# Mutating a minibinder against an ACT domain-containing protein

The target is an ACT domain-containing protein from Acidobacteriota, and the sequence used here may be just one domain of it. The binding site combines the exposed edge of a β-sheet with a largely nonpolar surface formed by nearby strands, loops and a helix.

Target sequence: MRDVSIELKPHPGELARVTSILAQHHVTLRAGTALVVGGRIVARFVPSNIEAARRALDSASVRFEEGEIVPVLLESRAGEMAMLSTRLAEGGVNVRAIYLTGTAGPLLELAVVPDNVQKARRVLEHAAV

Starting minibinder, 63 residues: MKYPKTAQEQFAYSKRALDVHENGTPEERRAMMQEAFDVFDEAVEDDDENGEDFPFQIFLFFN

Co-folded model of the target and the binder:
């Protein structure tokens, strides 16, 4: 499972514009996230078809990067995110992004996008597929 | 509308977005998506003026 990462211009409406480009090219999306940190603005989208997303963004001349997602299931309890973050940090896993993608029954589904997928899977005993 | 500025407010906002995605009508889900875009645009404008050190993140849920 992969996502696409797009750096947005610092203008109102840029998130909606990029989302519309994907919709106009009939790219089905599961989930996404948008982040503002230190003047940087980044959107990530999880498409059902990564090749369709590539073609849509290329044809619209939108620069993007790809990431590989390691899915993680957490209980919706206080401390679960902190435990996950601590486990990744102690395992020396560099994380590009972490965000909610949905639910699996009573559990929260998260996307973890690491620099080293195999290392992340070894550290995440219940998350690896 | 006011965008969530603390981690507690952002968590509560994300839970509401998930609930609307799972349990809302098509109209409610569309309105929630539009609200997410509006909230994010407000955060972008606030960061540009006198940016806070705390990162702001929203989650988007599609069909």
């Amino acid at each position: 499972m992969r996502d696409v990462s797009i750096e947005l211009k610092p203008h109102p409406g840029e998130l909606a514009r990029v989302t519309s480009i994907l919709a106009q090219h009939h790219v089905t999306l599961r989930a996404g996230t948008a982040l503002v940190v230190g003047g940087r603005i980044v959107a990530r989208f999880v498409p059902s078809n990564i090749e369709a997303a590539r073609r849509a963004l290329d044809s619209a001349s939108v620069r993007f990067e790809e990431g590989e997602i390691v899915p993680v299931l957490l209980e919706s309890r206080a401390g679960e995110m902190a435990m996950l973050s601590t486990r990744l940090a102690e395992g020396g896993v560099n994380v590009r992004a972490i965000y909610l993608t949905g639910t699996a029954g009573p559990l929260l589904e998260l996307a973890v996008v690491p620099d080293n997928v195999q290392k992340a899977r070894r550290v995440l005993e219940h998350a690896a597929v | 509308m006011k965008y969530p500025k603390t981690a507690q407010e952002q968590f509560a906002y994300s839970k509401r977005a998930l609930d609307v995605h799972e349990n809302g009508t098509p109209e409610e889900r569309r309105a929630m998506m539009q609200e997410a875009f509006d909230v994010f645009d407000e955060a972008v404008e606030d960061d540009d003026e006198n940016g806070e050190d705390f990162p702001f993140q929203i989650f988007l849920f599609f069909n």

The binder's short strand, residues 56 to 60, pairs with the target's edge strand along G32 to V36. Its second helix lies across target P12, L15 and I41, and its first helix reaches target G102 and T103.

All structures and effects on binding described here are computed, not measured. Each design is made from, and compared with, the current lead, which at first is the starting minibinder.

## Design 1: L60F

Predicted binding after L60F is weaker. Binder L60 sits in the strand, where its backbone hydrogen-bonds with target G32 and its side chain rests against target L15. With phenylalanine, the binder cannot be placed reliably on the target. A reasonable inference is that the rigid ring is too bulky for this space.

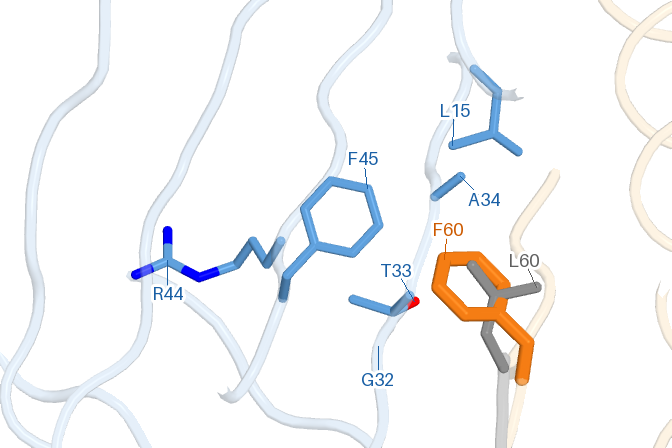
L60F, with the old side chain in gray, the new one in orange, and target residues including L15, G32 and F45 in blue. These views use one predicted model apiece and draw its polar contacts as dashes; some don't hold up in repeat predictions, and the text doesn't count them.

## Design 2: D41R

If D41R is applied, binding is expected to go down. Binder D41, on the second helix, touches target P12 and hydrogen-bonds to the backbone of target G13. The arginine variant has no well-defined binding mode. Aspartate can accept a hydrogen bond from a backbone NH, whereas arginine's long side chain is a donor and probably cannot stand in for it.

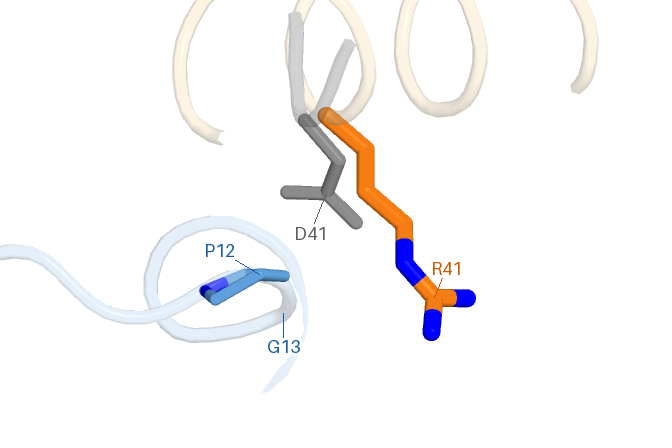
D41R beside target P12 and G13.

## Design 3: D41W, V44L and D47F

D41W, V44L and D47F together yield a looser predicted binder. All lie on the second helix: in the current lead, D41 bonds to target G13, V44 meets target I41, and D47 touches target V36 while bonding to the backbone of target G39. The new complex is too uncertain to inspect. Losing the bond to G13 may contribute, but no single mutation can be blamed.

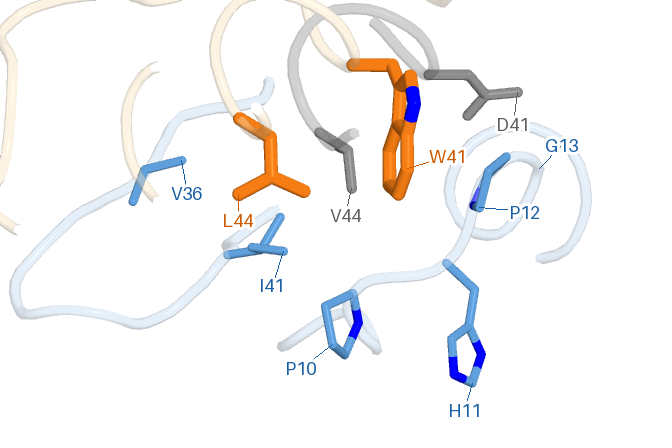
V44L and D41W near target P12, G13, V36 and I41.

## Design 4: F37D, I58M and F59S

Swapping in F37D, I58M and F59S is predicted to leave a far weaker binder. Beforehand, F37 on the second helix covers target L15, A16 and T19, while in the strand I58 pairs with target A34 and F59 lies against target Y99 and L100. Afterwards, no dependable placement emerges. Putting a charge against a mostly nonpolar helix face is one plausible cost, although F37D is not tested alone.

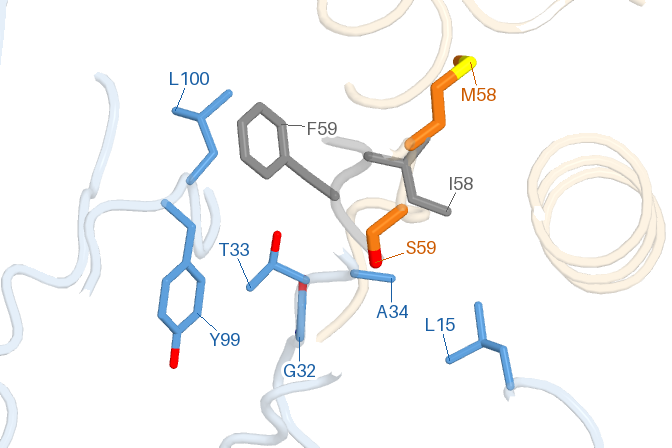
F59S and I58M, laid onto the earlier design's pose, with target T33, A34, Y99 and L100.

## Design 5: F61L

Carrying F61L, the binder is modelled to bind much like the current lead. Binder F61, just past the strand, contacts target L100 and T101, and leucine does the same. Elsewhere, binder F56 gains contact with target V36, while contacts with target G102, A16 and F45 drop away. A nonpolar side chain seems sufficient here, even without a ring. The mutation is not carried forward.

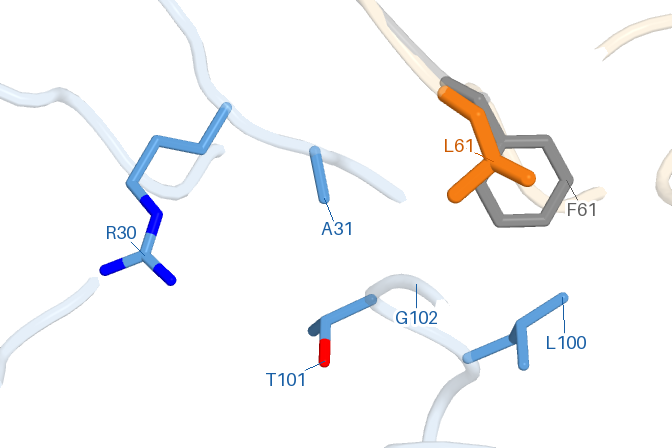
F61L next to target L100, T101 and G102.

## Design 6: L60S

Computed binding after L60S is far weaker. The leucine that meets target L15 and G32 becomes small and polar, and the binder's position is no longer clear. Serine could still pair through its backbone, so the likely loss is the nonpolar bulk beside target L15. Taken with L60F, this suggests that the site needs a close fit.

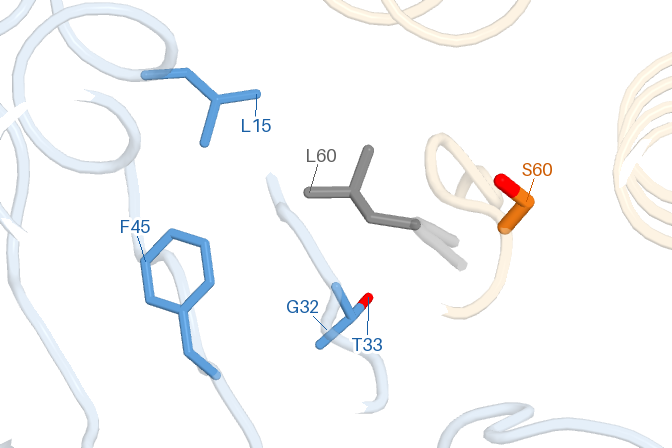
L60S, superimposed on the earlier design's pose, with target L15, G32, T33 and F45.

## Design 7: F62N

If F62N is introduced, predicted binding falls. Near the binder's C-terminus, F62 nestles among target T19, L29, R30, A31 and F45, and its backbone bonds with that of R30. The asparagine variant gives no trustworthy complex. A small amide is presumably a poor substitute for a ring in this largely hydrophobic hollow.

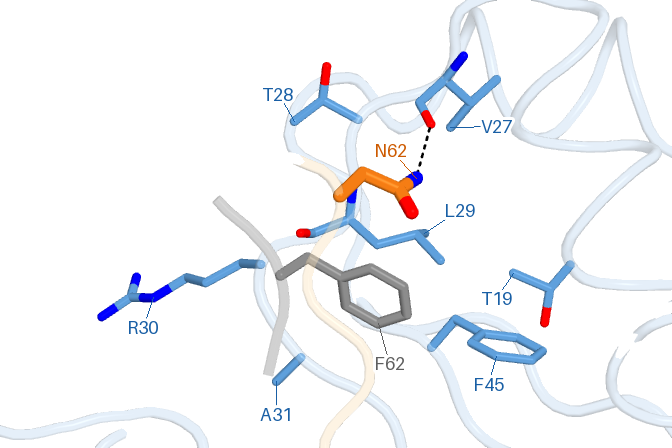
F62N among target T19, L29, R30, A31 and F45.

## Design 8: E22R and L60Y

E22R and L60Y are predicted to yield a looser binder. E22, on the first helix, hydrogen-bonds to target T103, and L60 fills the space by target L15. Where their replacements sit is uncertain. The result agrees with position 60 disfavoring aromatic rings, but the effect of E22R cannot be separated out.

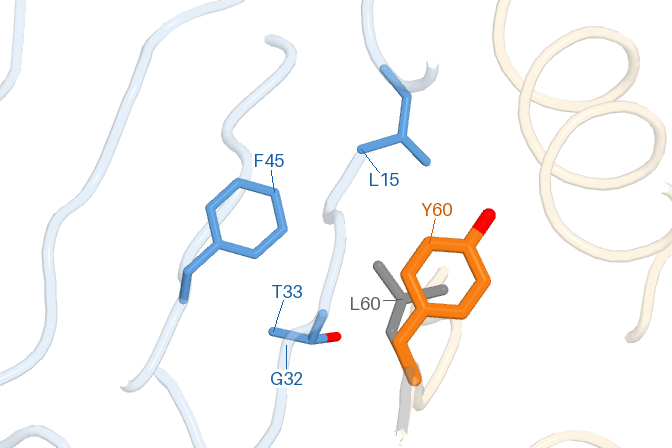
L60Y with target L15, G32, T33 and F45.

## Design 9: F56V and F62Q

Swapping in F56V and F62Q leaves a weaker binder in the prediction. Binder F56 pairs with target V36 through its backbone, which valine could also do, whereas F62 uses its ring against target L29 and F45. The variant cannot be positioned with confidence. By analogy with F62N, glutamine is the likelier cause, though this design does not isolate it.

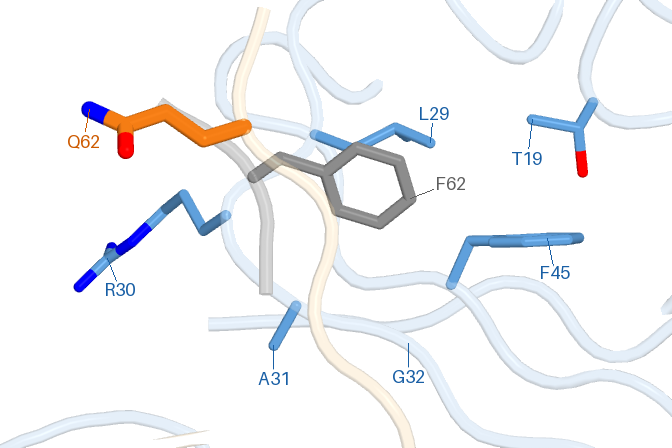
F62Q near target T19, L29, A31 and F45.

## Design 10: D53I

Carrying D53I, the binder is predicted to bind better than the current lead. D53, in the loop before the strand, has no consistent contact with the target. Isoleucine reaches target V36, although binder D47 loses its hydrogen bond to target G39. Covering the valine with a nonpolar side chain apparently outweighs that loss. This design becomes the current lead.

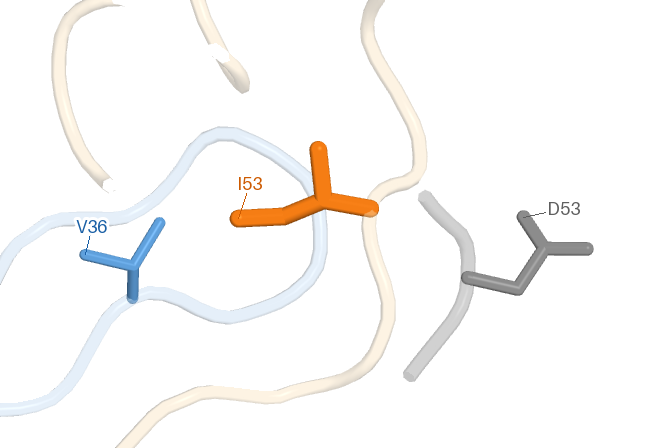
D53I beside target V36, with the old binder laid onto the new pose.

## Design 11: A43V

Modelled binding after A43V is weaker. A43, on the second helix, only grazes target V36. Valine presses against it and binder V44 gains contact with target H11, but binder I53 loses its hold on V36. Positions 43 and 53 may be competing for space, so a new contact need not be a net gain. Alanine stays.

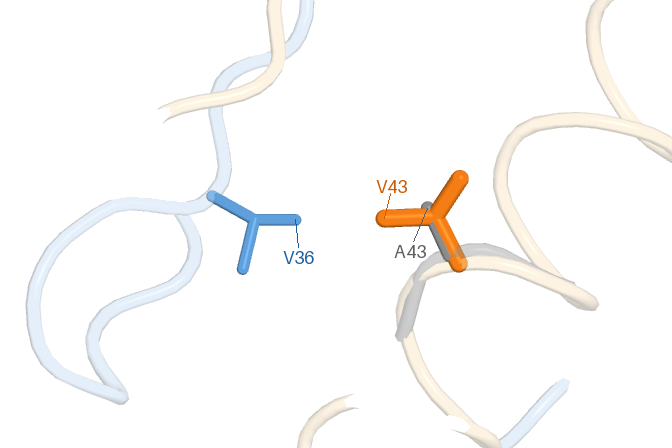
A43V next to target V36.

## Design 12: F61D

If F61D is applied, binding is expected to drop sharply. The ring lying against target L100 and T101 becomes a carboxylate, and no reliable arrangement of the complex remains. Since leucine is tolerated here, the likely problem is a charge that must shed water to sit on a mostly nonpolar patch.

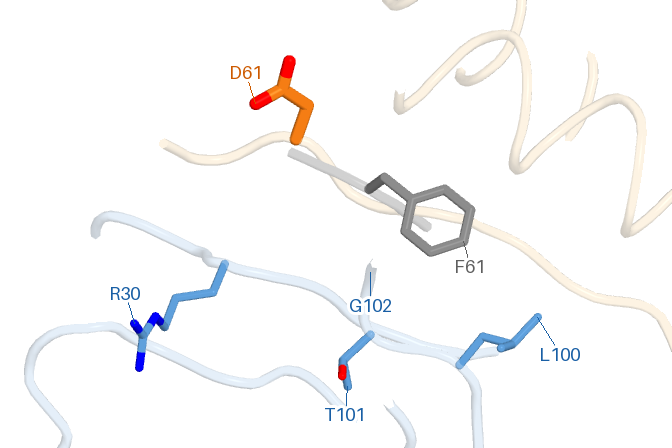
F61D, laid onto the earlier design's pose, with target R30, L100, T101 and G102.

## Design 13: D47W

D47W yields a tighter predicted binder. In the current lead, D47 near the end of the second helix touches only target V36. Tryptophan spans target P10, V36, G39 and I41. Binder F40 and F56 also gain contact with target L8 and V36 respectively, while binder I58 eases away from target A34 but keeps its backbone bond. This patch appears to suit a hydrophobic side chain better than an aspartate with no hydrogen bond to the target. D47W joins D53I in the current lead.

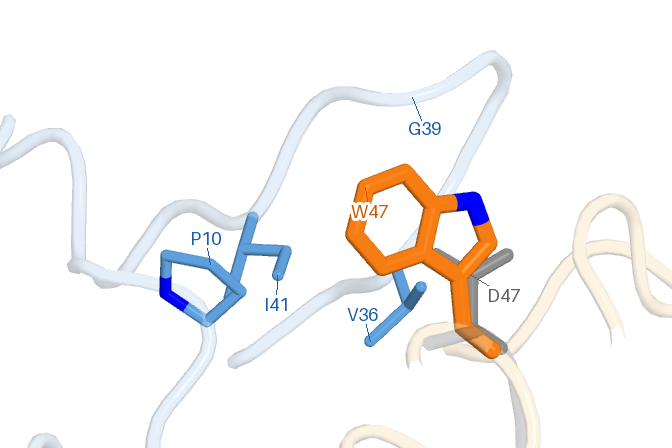
D47W with target P10, V36, G39 and I41.

## Design 14: A43V in the W47 background

Swapping in A43V now leaves a far weaker predicted binder. Here A43 has no steady target contact, and valine merely brushes target V36. Binder F40 loses target L8 and binder F56 loses its packing against target V36, while binder I58 settles back against target A34. β-branched valine is less favorable in a helix than alanine and may disturb it in both backgrounds, but the contacts do not explain the size of this drop.

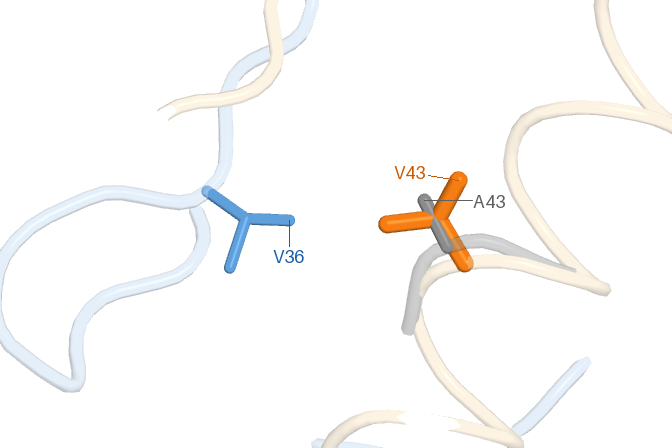
A43V in the W47 background, beside target V36.

## Design 15: L18F, D41L and F59S

Carrying L18F, D41L and F59S, the binder is predicted to bind far worse than the current lead. L18, on the first helix, normally meets target G102 and T103; D41 bonds to target G13; and F59 covers target Y99 and L100. The variant's placement is unresolved. Leucine, like arginine and tryptophan, lacks aspartate's side-chain acceptor, but the loss can be assigned only to the combination.

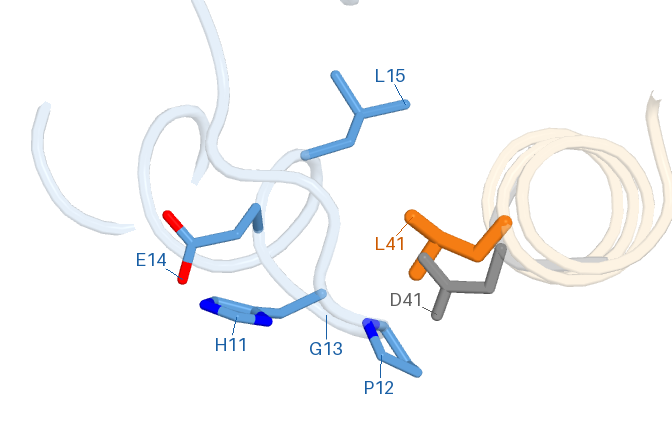
D41L, superimposed on the earlier design's pose, with target H11, P12, G13 and L15.

## Design 16: I58M

Predicted binding after I58M is about the same. Methionine keeps this strand position's backbone hydrogen bonds to target T33 and A34 and adds packing against A34, while binder K15 loses a hydrogen bond to target S76. Position 58 seems to work mainly through its backbone. The current lead keeps isoleucine.

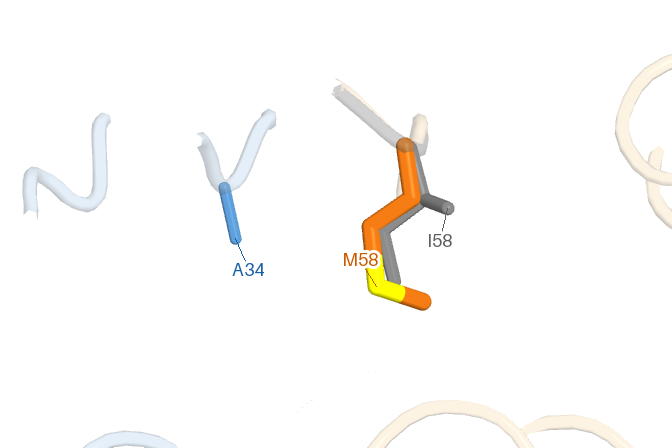
I58M next to target A34.

## Design 17: Y13F, D48I and F54E

If Y13F, D48I and F54E are applied, predicted binding goes up. At the end of the second helix, D48 scarcely reaches target P10, whereas isoleucine rests against it. Position 13, on the first helix, has no regular target contact in either form, and loop position 54 only skims target V36 in both. Binder V44, P55 and F56 lose packing against target P10, V37 and V36, respectively.

Isoleucine against the nonpolar proline ring is the most visible explanation, but no design isolates it. All three mutations enter the current lead.

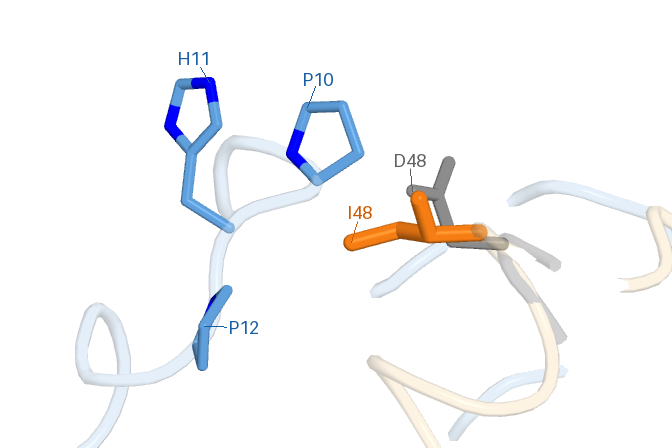
D48I beside target P10, H11 and P12.

## Design 18: Q57W and F59Y

Q57W and F59Y yield a far looser binder in the prediction. In the strand, Q57 touches target L35 and hydrogen-bonds to target T33 and the backbone of target I98. Tryptophan keeps only the L35 contact, while tyrosine at 59 still meets target Y99 and L100. Elsewhere, binder I58 gains packing against target A34, but binder F40 and L60 lose target L8 and T33, respectively. Glutamine's amide can both donate and accept hydrogen bonds, and losing them is a plausible cause, though Y59 may contribute.

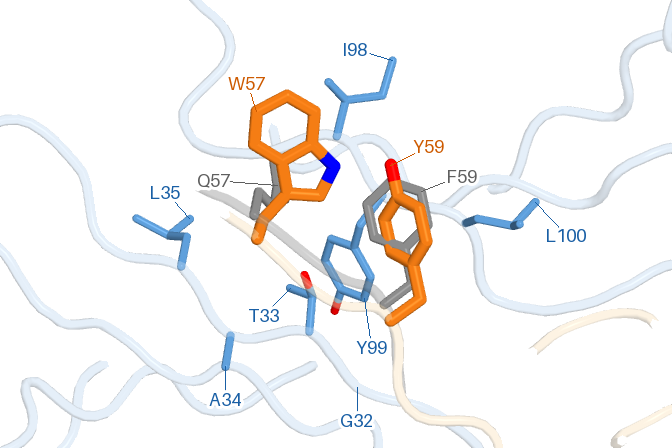
F59Y and Q57W with target T33, L35, I98, Y99 and L100.

## Design 19: W47L and F59S

Swapping in W47L and F59S is predicted to leave a stronger binder. Leucine at 47 keeps target G39 and I41 but gives up P10 and V36. Serine at 59 loses target Y99, stays against target L100 and adds a hydrogen bond to its backbone. Binder F11, L18 and F61 gain contact with target L108, L100 and A31, respectively, while binder F62 loses its backbone bond and packing with target R30.

The smaller side chains may let the binder settle closer, though neither can be credited alone. F59S also appears in designs 4 and 15, which shows why a poor combination does not condemn each of its members. Both mutations are kept.

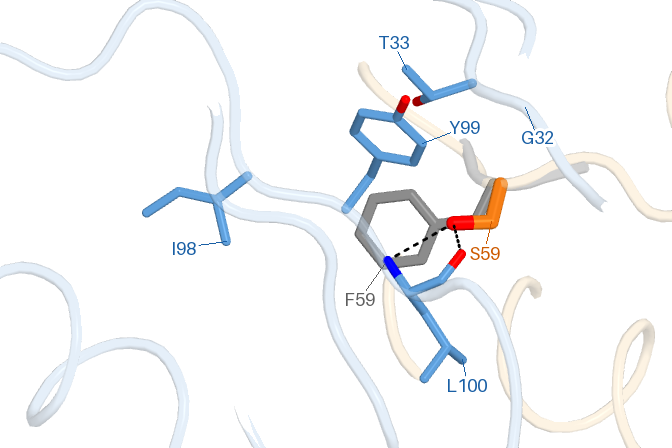
F59S near target T33, I98, Y99 and L100.

## The overall best design

Design 19 ranks highest, with a confidently modelled interface and far better predicted binding than the start. Relative to the starting sequence, it carries Y13F, D47L, D48I, D53I, F54E and F59S.

Final sequence: MKYPKTAQEQFAFSKRALDVHENGTPEERRAMMQEAFDVFDEAVEDLIENGEIEPFQISLFFN

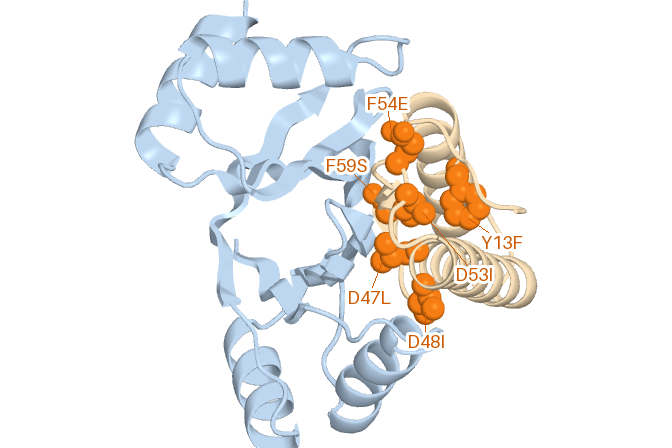
The whole final complex, with the target in pale blue, the binder in pale orange, and side chains that differ from the start as orange spheres.

## What this target wants from a binder

The predictions favor a binder strand paired with target G32 to V36 and supported by well-fitted nonpolar side chains: leucine at binder position 60, phenylalanine or leucine at 61, and phenylalanine at 62. Binder F37 and F40 cover the area around target L15 in both the starting and final models, though neither is tested alone.

They also favor hydrophobic residues in place of the aspartates at binder positions 47, 48 and 53, facing target P10, V36 and I41. Single mutations support this at 47 and 53. Polar residues are favored where they have a hydrogen-bond partner: binder D41 with target G13 and, on less direct evidence, binder Q57 with target T33 and I98, binder S59 with target L100, and binder E22 with target T103.

On the binder, the predictions argue against aromatic rings or serine at 60, aspartate at 61, polar amides at 62, valine at 43, and replacements that give up the hydrogen bonds of D41 or Q57.